Reworking a minibinder against SpoVG

Target, the bacterial putative septation protein SpoVG: MEVTEVKVFPVQEDRLKAYVTITFDHCFVVRDLKVISGNNGLFVAMPSKKRKDGTYRDMAHPLNNETRQMIESKVLEEYQKEIQKKL

Starting binder, 93 residues: GLKEMVERLAKGFLKYRLKAESLDKESFDEKNKAYDINFKAKGLRFELGIDLNEKFAYLRSLDDPMIQKVADKDDDDSDEDFIELFFSAILNQ

Folding the sequences together gives this model.
Amino acid sequence: MEVTEVKVFPVQEDRLKAYVTITFDHCFVVRDLKVISGNNGLFVAMPSKKRKDGTYRDMAHPLNNETRQMIESKVLEEYQKEIQKKL
Amino acid sequence: GLKEMVERLAKGFLKYRLKAESLDKESFDEKNKAYDINFKAKGLRFELGIDLNEKFAYLRSLDDPMIQKVADKDDDDSDEDFIELFFSAILNQ
């Protein structure tokens, strides 16, 4: 399973840096990931939705560290490229 | 004020419900209505941030990348309700 496309939509905010859409194997799309600037650097948040009972659940998420790191690396790599275009 | 409310709710929750230790790097940015704190719980380091202007909150572990919770603030929720909902969501994990 490979990330085959990353679309980054930067925003002009201090902490929320971008919305992200990723495509796996050219055939499966996950929308509304975020690039967030935390106290200890940038990280990638999975899309989340508020449920009726007031809880928040990820709409999509990795099941292991290897997949999580692969997604985060690909997203942050593409984010850096996107903000360099605006320099 | 807002700073005192956010600090009281967050620290009360962290100490009472999560049994958090080693609280540090606590800050509140009044201009941006943003609260940040680092803490340790159950042997893991955590980072928590709440941004009421950008309307989201997050918790992540610096030691376990699989531990992450991010919540967006609904426009219909008050700031206080959002904070309470976010902390409730952390407990249900």

The site on the target includes a charged loop (E13, D14, R15, then L16), a turn at G38 to G41, a largely nonpolar strand surface (I36, F43, A45), a flank with K34, K50 and Y56, and the stretch from L63 to R68. Every structure and outcome here is a computed prediction, and none comes from the bench.

Below, target residues are always labelled as such, and the rest belong to the binder. Each round starts from the template, meaning the best design so far.

Round 1. E47H/L62Q/D72N is predicted to be worse. In the template, E47 and L62 rest on the target's G38 to N40, and D72 forms a salt bridge with target K34. The variant has no reliable placement, so losing that charge pair is only a possible cause.

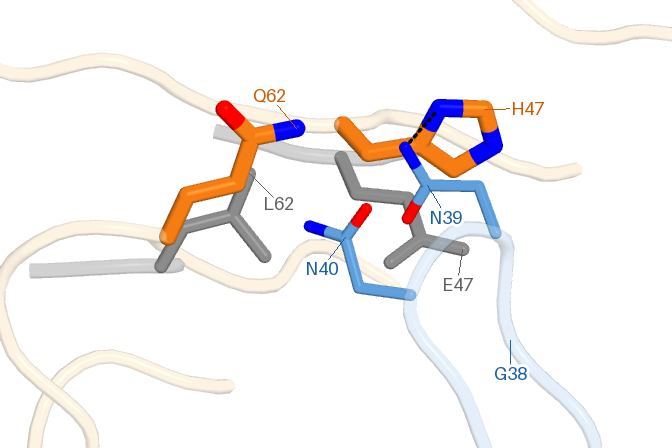
E47H and L62Q beside target G38, N39 and N40, with old side chains gray, new ones orange and target residues blue. Here and below, any dashes link polar atoms that lie close in one sampled model; the text follows the consensus of the predictions, so the two can differ.

Round 2. A71V outperforms the template in the prediction and is carried forward. Both side chains lie against target Y56, but valine offers the ring more nonpolar surface and suits a strand, either of which could explain the gain. K69 also settles against that ring, while Q68 loses its hydrogen bond to the target's M46 backbone.

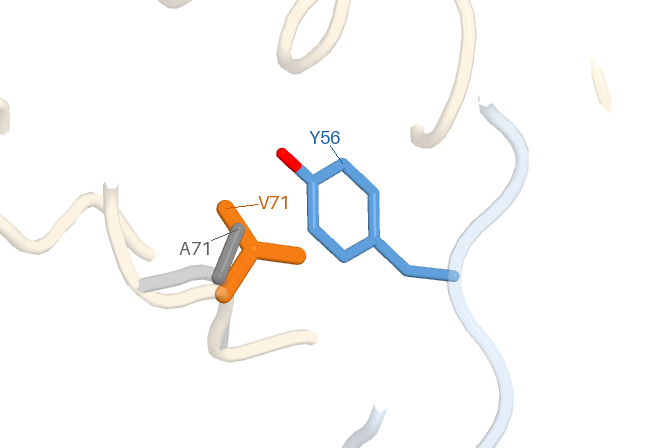
A71V beside target Y56.

Round 3. With E54R/M66E, predicted affinity falls below the template's. E54 hydrogen-bonds to the backbone of target D14, R15 and L16 despite the acidic neighborhood. Arginine gains a salt bridge to target E13 but gives up those bonds, and E66 loses methionine's packing against target L63 and R68. Either loss could outweigh the new charge pair.

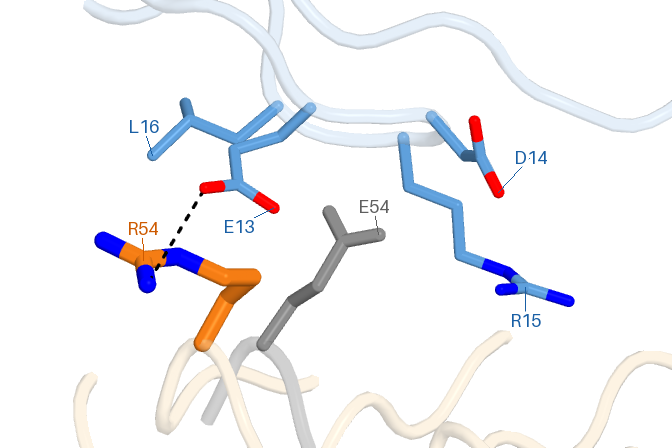
E54R at the target loop from E13 to L16.

Round 4. In the I50E/F56V/D77W variant, the modelled interaction is greatly weakened, with no dependable binding geometry. F56 normally covers target R15 and I36, D77 pairs with target K50, and I50 has no lasting target contact. Lost packing, lost charge or a disturbed binder fold could each contribute.

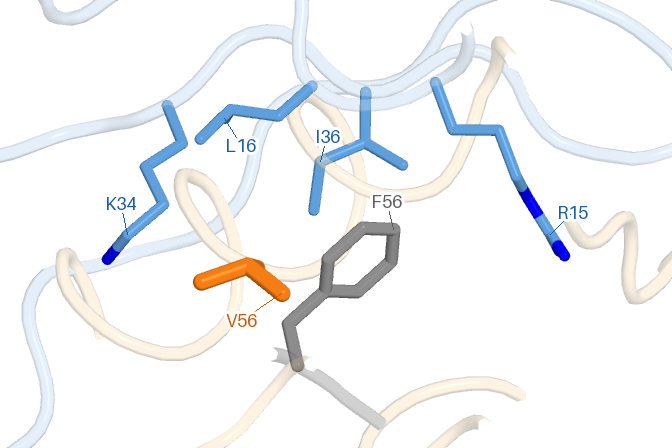
F56V overlaid on the template's pose, with target R15, L16, K34 and I36.

Round 5. For G49Q/M66H, the computed call is worse. Q49 adds a hydrogen bond and packing with target R15, but H66 keeps only target N65 from methionine's contacts, losing target L63, N64 and R68. As in round 3, a flexible nonpolar chain seems to fit this patch better than a polar one.

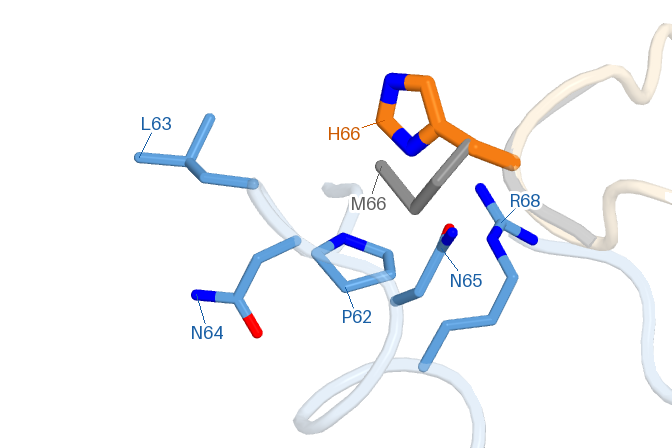
M66H near target P62 to N65 and R68.

Round 6. Q68V/Q93H roughly matches the template in the prediction and is not kept. Valine still touches target F43 but cannot make glutamine's hydrogen bonds to target R68 and the target's V44 backbone. New bonds from R60 to the backbone of target N40 and G41 may compensate. Position 93 has no stable contact either way.

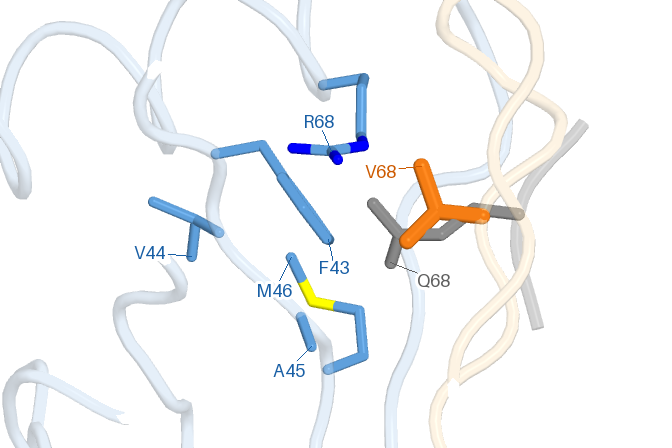
Q68V with target F43 to M46 and R68.

Round 7. With L62H/D72K/F82V, predicted affinity drops sharply. H62 adds a hydrogen bond to target N40, and V82 loses a glancing contact with target Y56. K72 removes the salt bridge to target K34 and puts a positive charge in its place, a plausible culprit, though D51 also loses its bridge to target R15.

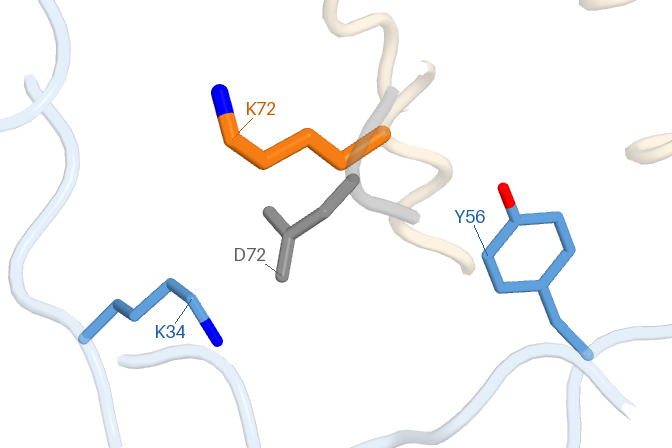
D72K with target K34 and Y56.

Round 8. In the E54K/Y58F/D77M variant, the predicted interaction is much weaker and the binder cannot be placed with confidence. The substitutions remove the carboxylate that holds the target's D14 to L16 backbone, the hydroxyl of a tyrosine lying on target F43, and an acid paired with target K50. Their effects cannot be separated.

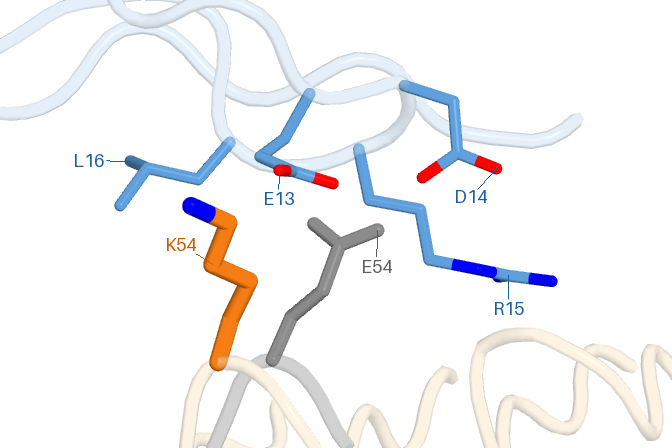
E54K beside target E13 to L16.

Round 9. A34I/D51V is predicted to be better and becomes the template. I34 lies against target R15, which alanine only grazes, and V51 keeps its packing there while giving up the salt bridge. Arginine has a long nonpolar stem, so enclosing it may be worth more than an exposed charge pair. K25 also gains a hydrogen bond to target N40.

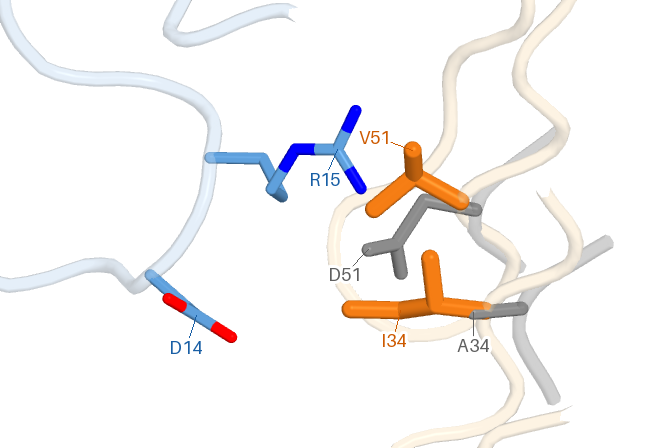
A34I and D51V near target D14 and R15.

Round 10. E7R stands about level with the template in the prediction and is not carried forward. Neither side chain at this position in the first helix holds a target contact, which fits the neutral result, although some contacts elsewhere lapse, including K25 with target N40.

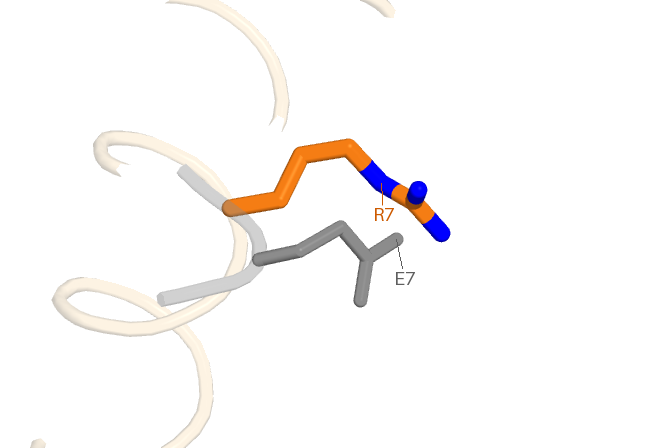
E7R, with no target residue near enough to draw.

Round 11. With D36H/E54M/V70M, expected affinity is greatly diminished. H36 trades a salt bridge with target R15 for packing, and M70 shifts from target I36 toward target K34. M54 touches target E13 and L16 but loses the hydrogen bonds to that loop's backbone, suggesting that packing alone is a poor replacement.

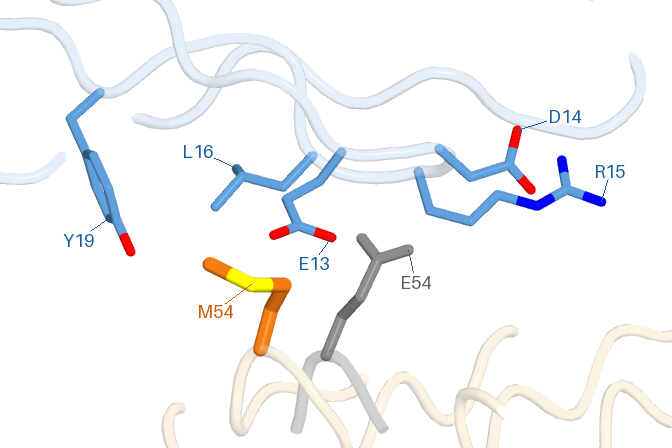
E54M with target E13 to L16 and Y19.

Round 12. In the Y58T/K69W variant, the modelled interaction weakens severely. T58 still reaches target F43 but loses tyrosine's hydrogen bonds to target R15 and the target's N39 backbone. W69 gives up lysine's bond to the backbone of target Y56 and finds no steady partner. Both losses probably matter.

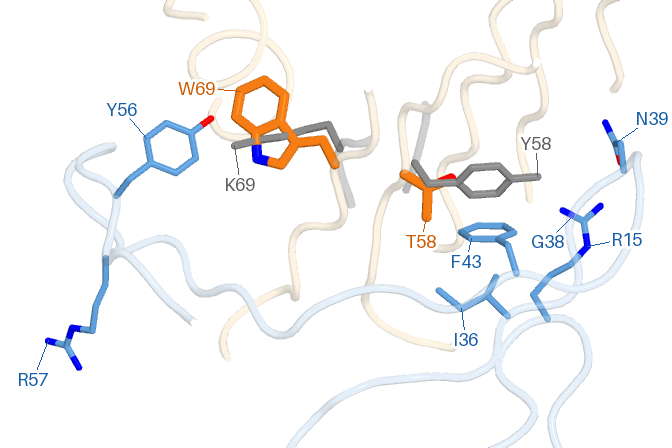
Y58T and K69W with target residues including R15, N39, F43 and Y56.

Round 13. For E54F/D72E/D77E, the computed call is far worse. The lengthened acids keep their salt bridges to target K34 and K50, whereas F54 merely leans on target E13. Suspicion therefore falls on the lost backbone hydrogen bonds at position 54, though that substitution is not tested alone.

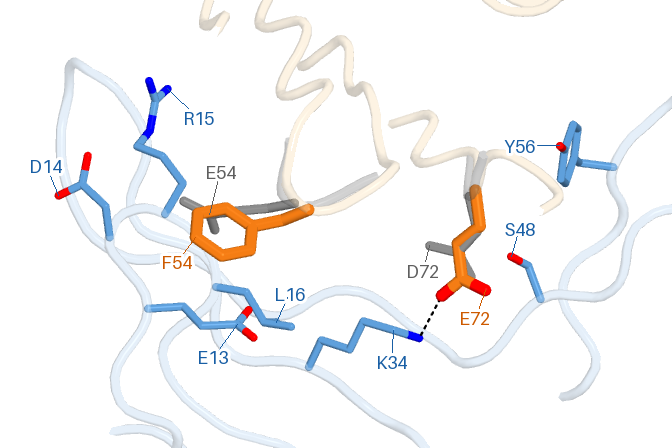
E54F and D72E with target E13 to L16, K34, S48 and Y56.

Round 14. D36P/R60L/L85R underperforms the template by a wide predicted margin and yields no trustworthy pose. In the template, D36 pairs with target R15, R60 rests on target F43 and L85 only brushes target K50. Proline may disrupt the binder's second strand, but there are no new contacts to check that against.

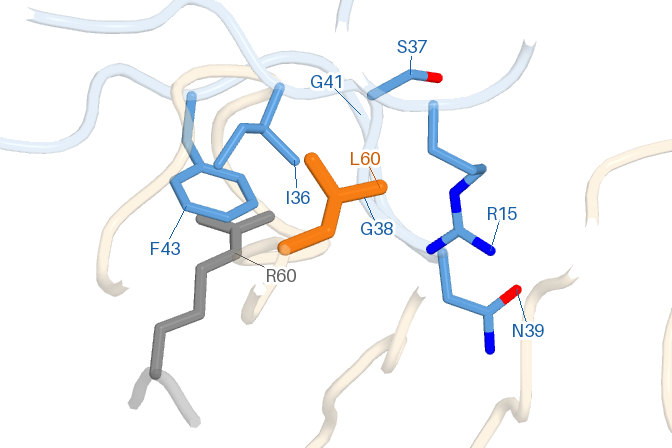
R60L overlaid on the template's pose, with target residues including N39, G41 and F43.

Round 15. With V51W/Y58Q/M66A, predicted affinity falls steeply and the placement is again uncertain. Tryptophan may crowd target R15, glutamine removes the ring lying on target F43, and alanine is probably too short to cover the target's L63 to R68 patch.

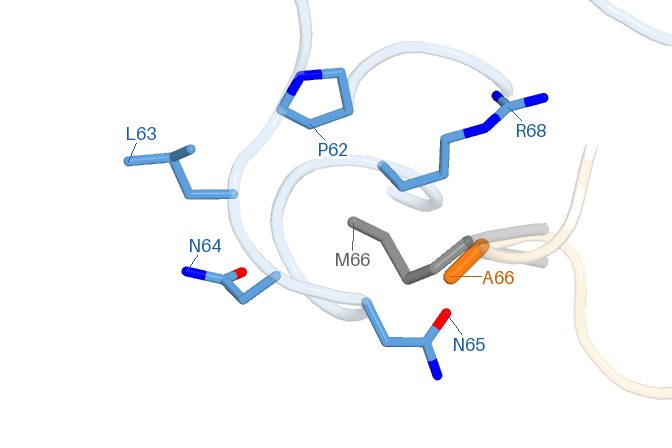
M66A overlaid on the template's pose, near target P62 to N65 and R68.

Round 16. In the V51Y/L85E variant, the predicted interaction is weakened. Y51 still lies against target R15, and E85 gains a salt bridge to target K50. However, hydrogen bonds from Y58 to target R15 and from K25 to target N40 disappear. Both also lapse harmlessly in round 10, so the contacts do not really explain this result.

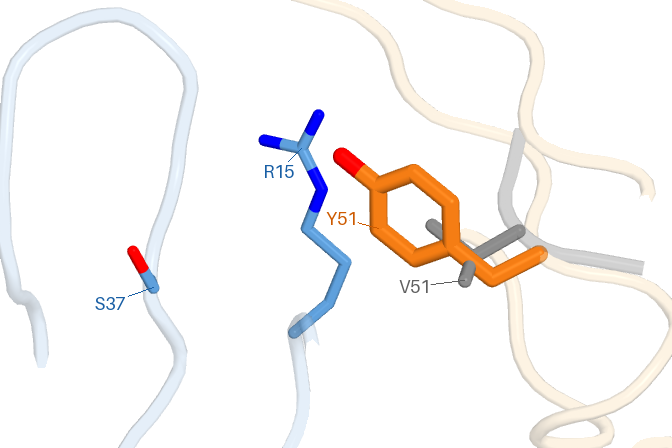
V51Y with target R15 and S37.

Round 17. D36S/L85R/S88D is predicted to be better and becomes the template. S36 gives up the salt bridge to target R15 and hydrogen-bonds to target N39. R85 meets target G54 despite the like charge of target K50 nearby, and D88 has no steady partner. Elsewhere, I34 reaches target D14 and R60 bonds to the target's N40 backbone. The gain may come from these small adjustments together.

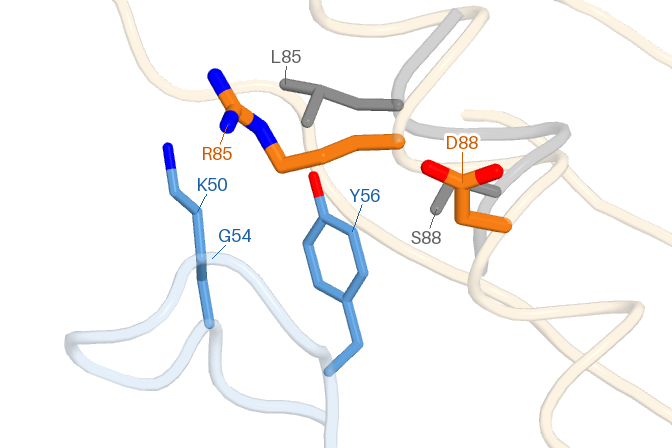
L85R and S88D with target K50, G54 and Y56.

Round 18. N32L/I37T/R85P falls far short of the template in the prediction. L32 loses a hydrogen bond to target D14, T37 loses a faint contact with target N39, and P85 leaves target G54. The binder also shifts on the target, perhaps because proline distorts its second helix or threonine loosens its packing.

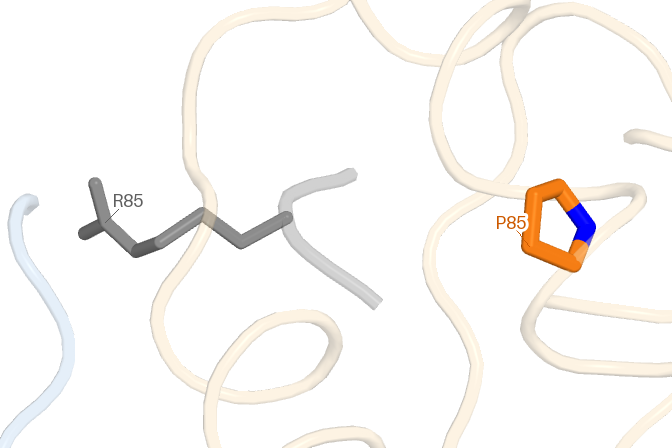
R85P with the old binder overlaid on the new pose and no target residue near enough to draw.

Round 19. With E47I/E54Q/D74L, expected affinity is much reduced. I47 keeps its packing but loses hydrogen bonds to target N39 and N40, and L74 loses a salt bridge to target K50. Q54 still bonds to the backbone of target R15 and L16, but no longer to target D14. Keeping contact without the carboxylates appears insufficient.

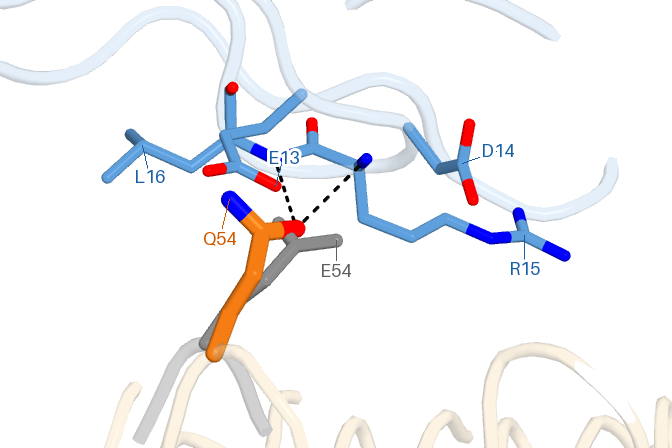
E54Q beside target E13 to L16.

The best design comes from round 17 and is predicted to be far better than the start. It carries A34I/D36S/D51V/A71V/L85R/S88D.

Final sequence: GLKEMVERLAKGFLKYRLKAESLDKESFDEKNKIYSINFKAKGLRFELGIVLNEKFAYLRSLDDPMIQKVVDKDDDDSDEDFIERFFDAILNQ

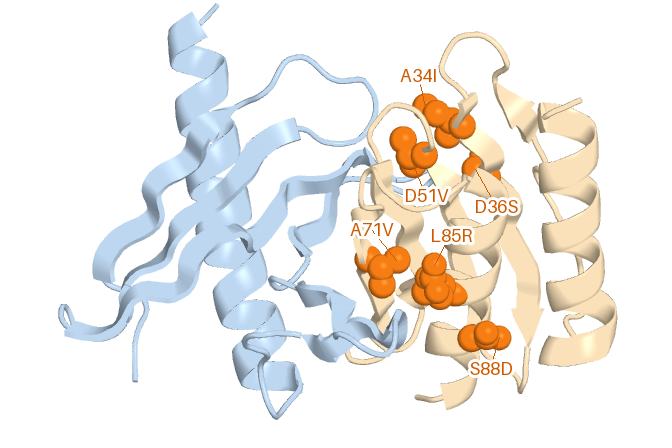
The final complex, with the target pale blue, the binder pale orange and side chains that differ from the start as orange spheres.

So what does this target want? The predictions favor compact nonpolar side chains against its large residues: valine at 71 on target Y56, the only gain traced to a single substitution, and isoleucine at 34 with valine at 51 around target R15. They also favor keeping the aromatics F56 and Y58 over target I36 and F43, V70 on target A45, and methionine at 66 along the target's L63 to R68 patch.

On the polar side, they favor glutamate at 54 to hold the backbone of target D14 to L16. Every variant replacing it fares worse, though always with other substitutions present. The best model also has E47 and a small polar S36 at target N39, K69 bonded to the target's Y56 backbone, D72 facing target K34, and acids at 74 and 77 facing target K50.

The predictions disfavor sets that put proline in a strand or helix, a bulky aromatic at 51, or a short or polar residue at 66. They also argue against designing by charge alone: the new salt bridges in rounds 3 and 16 accompany weaker predicted binding, while rounds 9 and 17 give up salt bridges and improve it.